Nanobody substitutions against an archaeal DUF3795 protein

This site on an archaeal DUF3795 domain-containing protein posed a problem of mixed chemistry. Aromatic rings and prolines lay among acidic and basic side chains, many of them on loops, so a binder had to cover nonpolar surface while accommodating charges of both signs. All structures were computed, and each effect came from comparing predicted interfaces rather than from measurement.

Target sequence: MSNLFSPCGINCAACPWYKGEMEPQCAGCYAVEGKPFWGTCEAFSCAAEHGVEHCGLCSDFPCREFMTRYDPREGPENALMRAGLLAYRAKYGDEEALELLEKAESYEKPE

Starting nanobody: QVQLVESGGGVVQPGRSLRLSCAASGFTSGVVLMGWYRQAPGKQRELVARININDGETNYADSVKGRFTISRDNSKNTMYLQMNSLKPEDTAVYYCAAVEAYRELPPLLHWGQGTQVTVSS

Structure prediction before any mutation:
């Protein structure tokens, strides 16, 4: 089980709290069993109740609850991106999904 | 728009005290942590003191334990740093920081513009 992904598609490898650049350091959602320092994660609990490792494996995915879990100040773009990532992860596994995410984060457009 | 405004910095002699204030506004979600960081010339920004808003738990850098106290006004979004027994090595820009969270999403870290503290004879 990768501690670099959350059940809701957040990339822990890019997170400053996971990387230890910020305090307190986060050990990852699976290590803290869905209870990071900033609150209790409903997405983690829901995935566990459905017997799936992450939301992309749920038969109801993408559900309305997932698609509306975004910071209202930022809007829904993050939720759309996480949904695509989790669908890819569900089909091709953690390593391929992580590689694509890292590529997207460092992508430099051709000139 | 989120704003963190520091005040109370200045120039003081060694052994004296200063009290920093940080007024916070513009949050649309819950603030879960607040704290003070400092950055001396040529050094990395470092944690000085932090307070957990939910349970009041505090953490201090070893270099300031027993001399500095972080506190918060329960009726306002204002945080304080009482700095006693100031030393020349406390000279730095002091930044207020706040951690804002929305539900289970990773939190946002907000910074103030900083206030200069200079300790010299």
């Amino acid at each position: 089980m990768s501690n670099l992904f959350s059940p809701c598609g957040i990339n822990c490898a890019a997170c400053p709290w996971y990387k230890g650049e910020m305090e307190p350091q986060c050990a990852g959602c699976y290590a803290v069993e869905g209870k990071p320092f900033w609150g209790t994660c409903e997405a983690f609990s829901c995935a566990a109740e459905h017997g799936v490792e992450h939301c992309g494996l749920c038969s109801d995915f993408p559900c309305r609850e997932f698609m509306t879990r975004y910071d209202p100040r930022e809007g829904p773009e993050n939720a759309l991106m996480r949904a695509g990532l989790l669908a890819y992860r569900a089909k091709y596994g953690d390593e391929e999904a992580l590689e694509l995410l890292e590529k997207a984060e460092s992508y430099e457009k051709p000139e | 728009q989120v704003q963190l405004v520091e005040s109370g910095g200045g120039v003081v002699q060694p052994g004296r005290s200063l009290r920093l204030s940080c007024a916070a506004s513009g949050f649309t979600s819950g603030v879960v942590l607040m704290g003070w960081y400092r950055q001396a010339p040529g050094k990395q920004r470092e944690l000085v003191a932090r307070i957990n808003i939910n349970d009041g738990e505090t953490n201090y850098a070893d270099s300031v334990k027993g001399r500095f106290t972080i506190s918060r006004d329960n009726s306002k979004n204002t945080m304080y740093l009482q700095m006693n027994s100031l030393k020349p090595e406390d000279t730095a820009v002091y930044y207020c920081a706040a951690v804002e969270a929305y539900r289970e999403l990773p939190p946002l870290l907000h910074w103030g513009q900083g206030t200069q503290v200079t300790v010299s004879s």

Numbering runs sequentially along each chain and follows no antibody scheme. In the starting model, the binder's CDR3 loop supplied most of the interface, reaching target W17, W38 and the stretch from R69 to R73. Each candidate was made from the running best, initially this nanobody, and compared with it.

1. L109F altered a CDR3 leucine that rested against target W17 and M22. Were the binder to take it on, the predicted result would be a loss of binding. The candidate could not be placed on the target with confidence, so crowding by the larger ring was only a possible explanation.

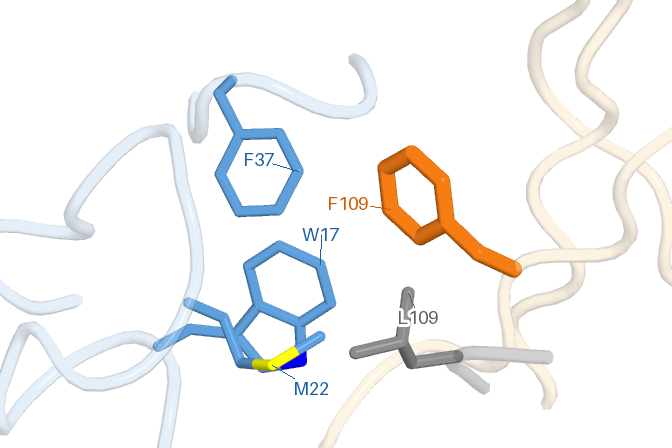
L109F is shown near target W17, M22 and F37, with the old side chain gray, the new one orange and target residues blue. Only one of the repeated predictions is pictured each time, with dashes for its possible hydrogen bonds; the description keeps to bonds found in a majority of the models.

2. V32F replaced a CDR1 valine lying against target W38. Applied to the running best, it was predicted to disfavor binding. No reliable binding geometry emerged; perhaps the space beside the tryptophan was too small for phenylalanine.

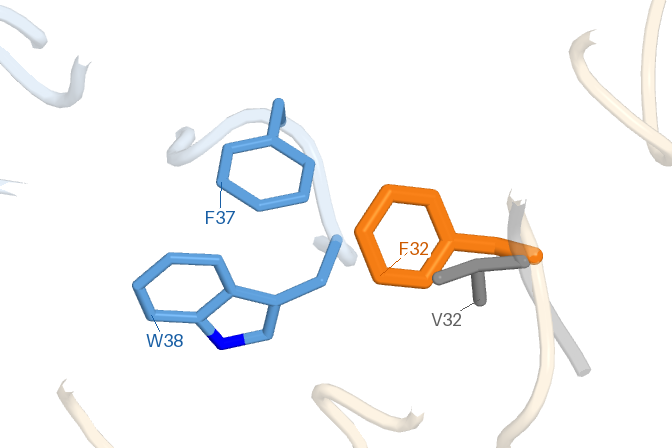
V32F is laid onto the earlier design's pose beside target F37 and W38.

3. L33F/R50I changed a CDR1 leucine touching target P24 and F37, and a CDR2 arginine that touched P24 and formed a salt bridge with target E23. The prediction on this target: probable impairment. The modelled arrangement was uncertain, and neither substitution could be blamed alone.

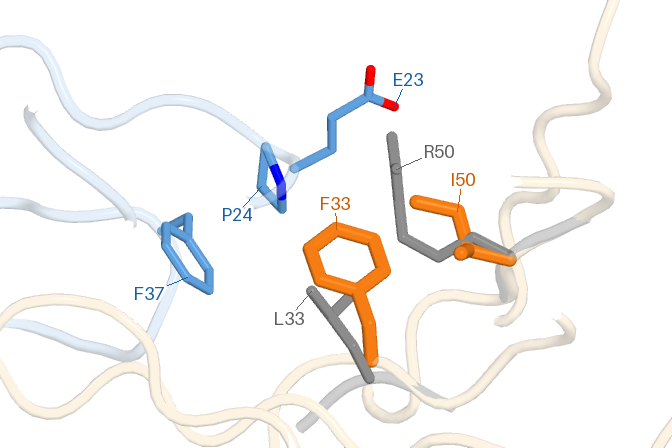
L33F/R50I is overlaid on the earlier pose with target E23, P24 and F37.

4. R50N changed only that arginine, the partner of target E23 and P24. Were the binder to adopt it, no change in binding would be expected. Asparagine merely grazed E23, while binder V99 gained contact with target F37. The salt bridge thus appeared dispensable, as ion pairs exposed to water often are.

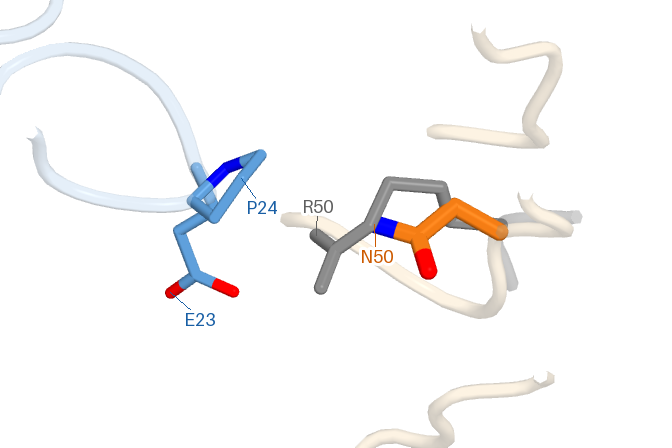
R50N is shown with target E23 and P24.

5. T28Y enlarged a CDR1 threonine that scarcely reached target R73. Applied to the running best, it was computed to be binding-neutral. Tyrosine lay against target P72 and R73, but the added contact brought no evident advantage, and it was not kept.

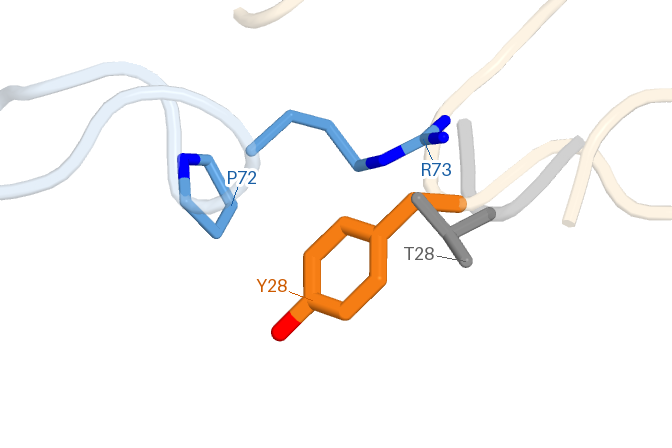
T28Y appears beside target P72 and R73.

6. L33W replaced the CDR1 leucine that met target P24 and F37. The modelled verdict: a probable wash. Tryptophan contacted target F37 and W38, binder L47 gained a backbone hydrogen bond to target E23, and binder R50 left P24. These gains and losses may have cancelled.

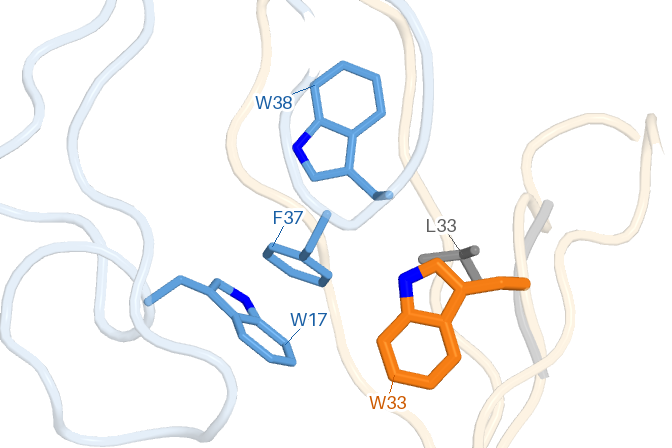
L33W is shown near target W17, F37 and W38, with the old binder laid onto the new pose.

7. S29R/R50K changed a CDR1 serine that brushed target R73, along with the arginine at target E23 and P24. Were the binder to take on both, predicted binding would fall. No dependable placement was found. Repulsion between the new arginine and target R73 was conceivable, but the two substitutions were not separated.

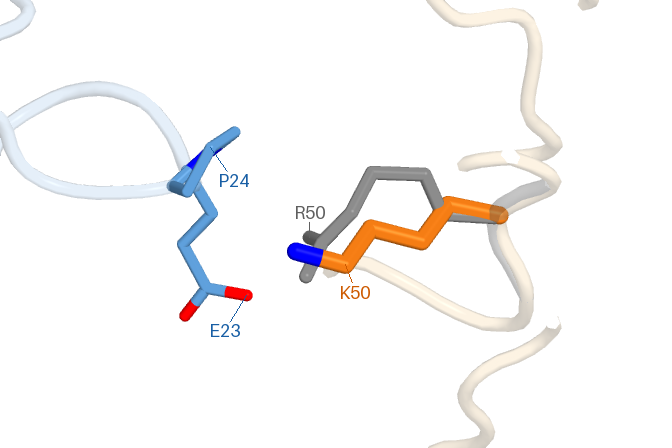
R50K is superimposed on the earlier pose near target E23 and P24.

8. L105P replaced a CDR3 leucine that contacted target Y70 and D71 and made a backbone hydrogen bond to target W38. In the running best, it was predicted to be binding-neutral. Proline traded these contacts for one with target C8, and binder E104 lost its salt bridge to target R69. The contacts did not explain this tolerance.

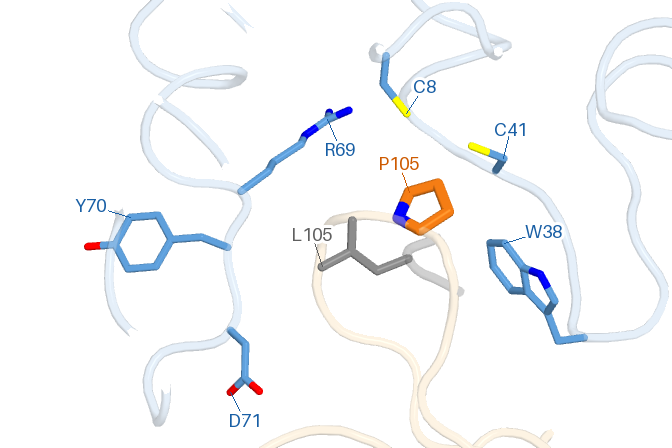
L105P is drawn with target C8, W38, C41, R69, Y70 and D71.

9. P107K changed a CDR3 proline nestled against target W17, F37 and W38. The forecast on this target: a probable wash. Lysine still touched both tryptophans, plausibly through its hydrocarbon stem. Binder T28 gained a hydrogen bond to target R73, while binder A101 left W38. The starting nanobody remained the running best.

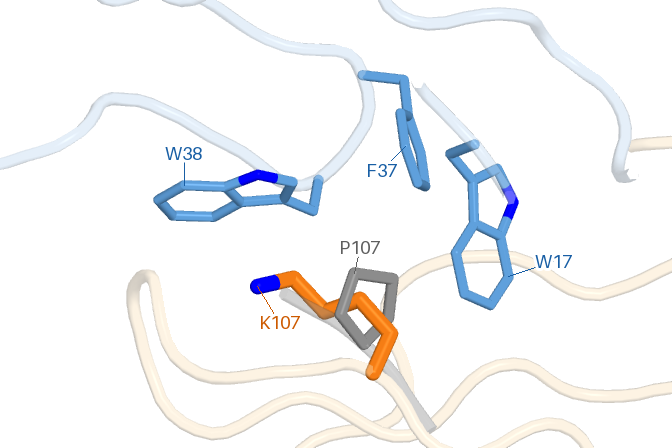
P107K appears with target W17, F37 and W38.

10. V99F enlarged a CDR3 valine that touched target W17. Were the binder to take it on, the predicted result would be improved binding, and this candidate became the running best. Phenylalanine retained W17 and reached target P24 and F37, suggesting that it filled nonpolar space more fully. Binder L47 also gained a backbone hydrogen bond to target E23, and target W38 gained contact with binder P106 while losing binder A101.

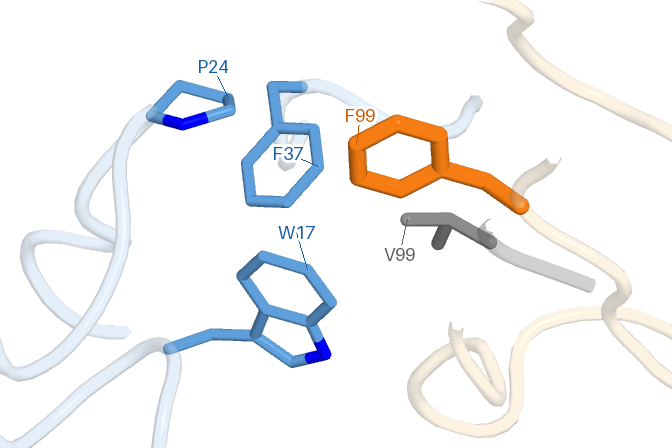
V99F is shown among target W17, P24 and F37.

11. Y102K/P106L changed two CDR3 residues: a tyrosine beside the target's P72 loop and a proline against target I10 and W38. Applied to the running best, the pair strongly disfavored predicted binding. The complex could not be modelled reliably. Loss of aromatic packing, of loop rigidity, or of both might have been responsible.

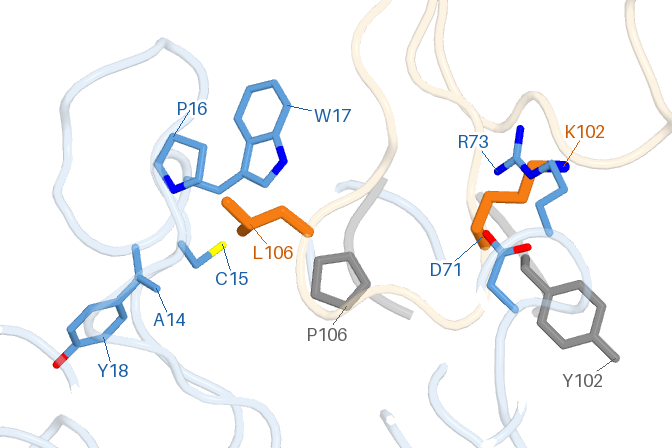
Y102K/P106L is laid onto the earlier pose, with target residues including C15, W17, D71 and R73.

12. A101T replaced a CDR3 alanine that by then had no consistent target contact. The prediction: probable improvement, and a large one, so it joined V99F in the running best. Threonine only skimmed target W38, but binder R103 now leaned on target R69 and binder L105 on target I10. The benefit was possibly indirect, arising from a better-seated loop.

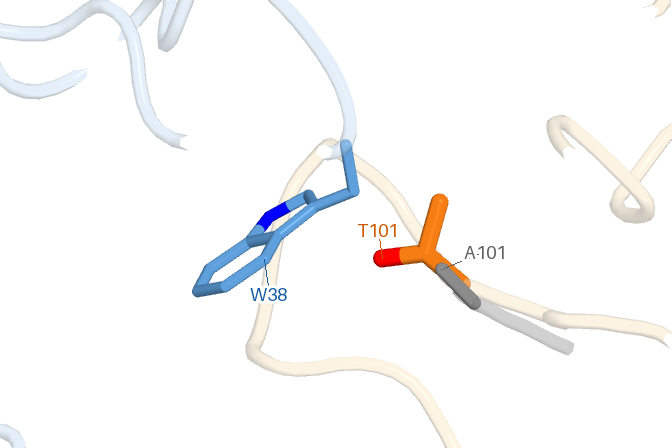
A101T is shown beside target W38.

13. L109P replaced the CDR3 leucine on target W17 and M22. Were the binder to adopt it, predicted binding would stay about the same, so it was not carried forward. Binder P109 and E100 made backbone hydrogen bonds to target R73, while binder L33 reached W17 and binder F99 reached M22. Framework Y37 and L47 lost their hydrogen bonds to target E23, perhaps offsetting those gains.

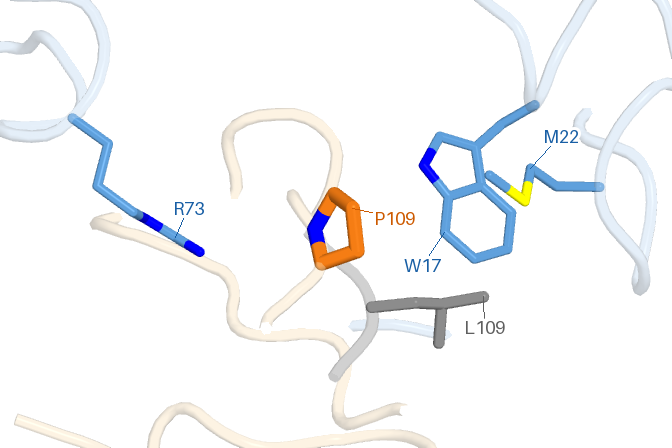
L109P appears with target W17, M22 and R73.

14. G30R/L108W changed a CDR1 glycine with no stable target contact and a CDR3 leucine touching target R73. Applied to the running best, the pair was predicted to favor binding, and both were retained. Arginine met target P72, and tryptophan spanned target D71, P72 and R73. Binder R103 and E104 gained hydrogen bonds to the target backbone at E65 and E42, respectively, though binder L109 left target M22. Broader coverage of the P72 loop probably helped, but neither substitution could claim sole credit.

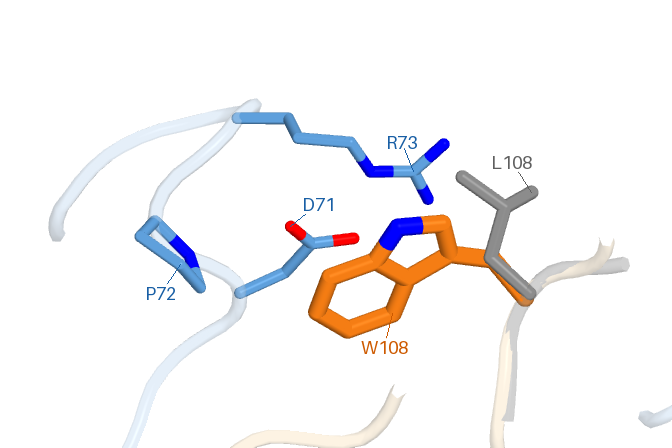
L108W is shown with target D71, P72 and R73.

15. Y102M replaced the CDR3 tyrosine resting on target P72. The computed verdict: probable impairment, and a severe one. Methionine still touched P72, but binder R103 lost backbone-mediated hydrogen bonds to target E65 and R69, and a regained salt bridge between binder E104 and R69 did not compensate. The rigid ring may have helped position its neighbor.

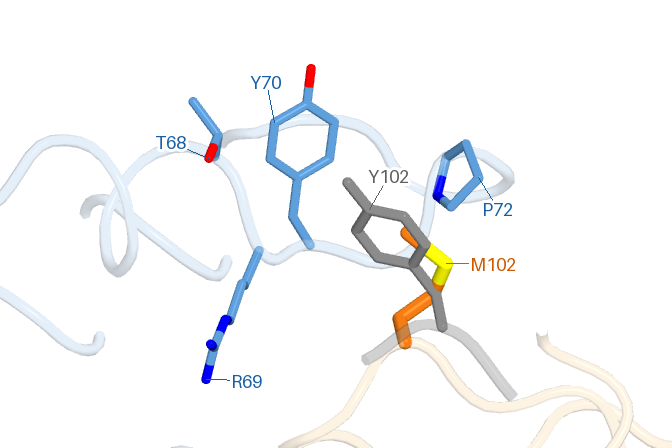
Y102M is drawn beside target T68, R69, Y70 and P72.

16. W108R replaced the CDR3 tryptophan covering target D71, P72 and R73. Were the binder to take it on, a large loss of binding would be expected. Arginine formed a salt bridge with target E74, but gave up packing on D71 and P72 and brought positive charge against R73. Lost coverage and repulsion likely outweighed the new ion pair.

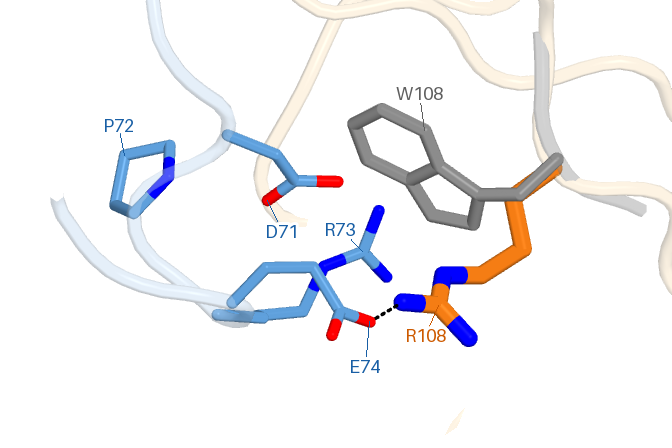
W108R appears with target D71, P72, R73 and E74.

17. W108K exchanged the same tryptophan, over target D71 to R73, for lysine. Applied to the running best, it sharply disfavored modelled binding. Lysine paired with target D71 and E74 but sat near the like charge of R73, and binder E104 and L105 lost hydrogen bonds to target E42 and W38, respectively. Again, salt bridges seemed a poor replacement for a broad ring.

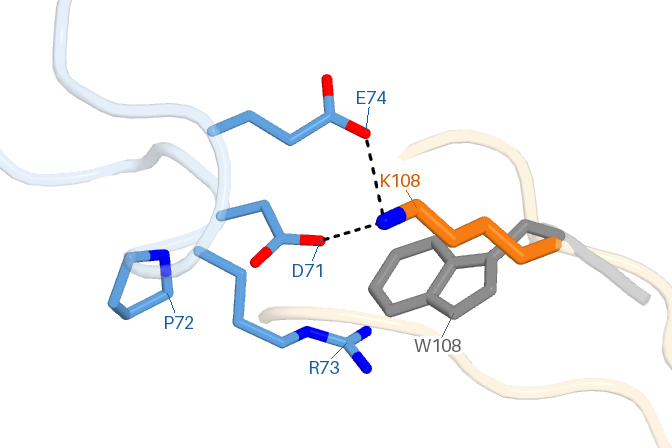
W108K is shown near target D71, P72, R73 and E74.

The best design overall was candidate 14, carrying G30R/V99F/A101T/L108W. It had a confidently modelled interface and was predicted to bind far better than the start.

Final sequence: QVQLVESGGGVVQPGRSLRLSCAASGFTSRVVLMGWYRQAPGKQRELVARININDGETNYADSVKGRFTISRDNSKNTMYLQMNSLKPEDTAVYYCAAFETYRELPPWLHWGQGTQVTVSS

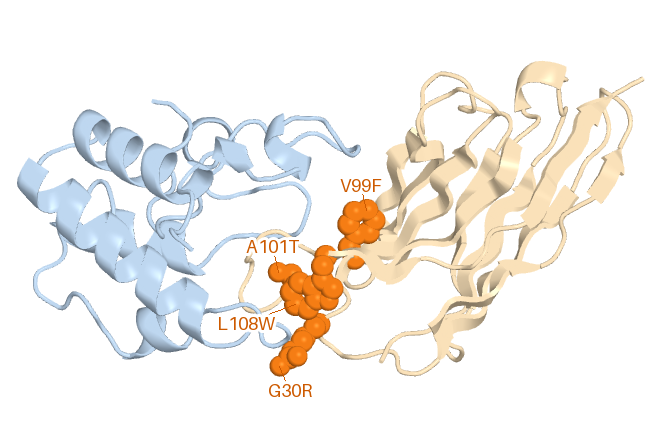
The whole final complex is shown with the target pale blue, the binder pale orange and side chains that differ from the start as orange spheres.

For this target, the predictions favored an interface carried by CDR3, with aromatic side chains on two patches: binder F99 against target W17, P24 and F37, and binder Y102 and W108 around target P72. They also favored threonine at binder position 101, apparently for its influence on the loop, whose residues 103 to 107 supplied hydrogen bonds and nonpolar packing. Arginine at binder position 30 was favored only as part of a pair.

The predictions argued against phenylalanine at binder positions 32 and 109, methionine at 102 and positive charge at 108. Binder positions 28, 33, 50, 105, 107 and 109 each tolerated a substitution without benefit. Overall, the models favored well-placed rings over extra salt bridges, and added bulk alone was no guarantee of better predicted binding.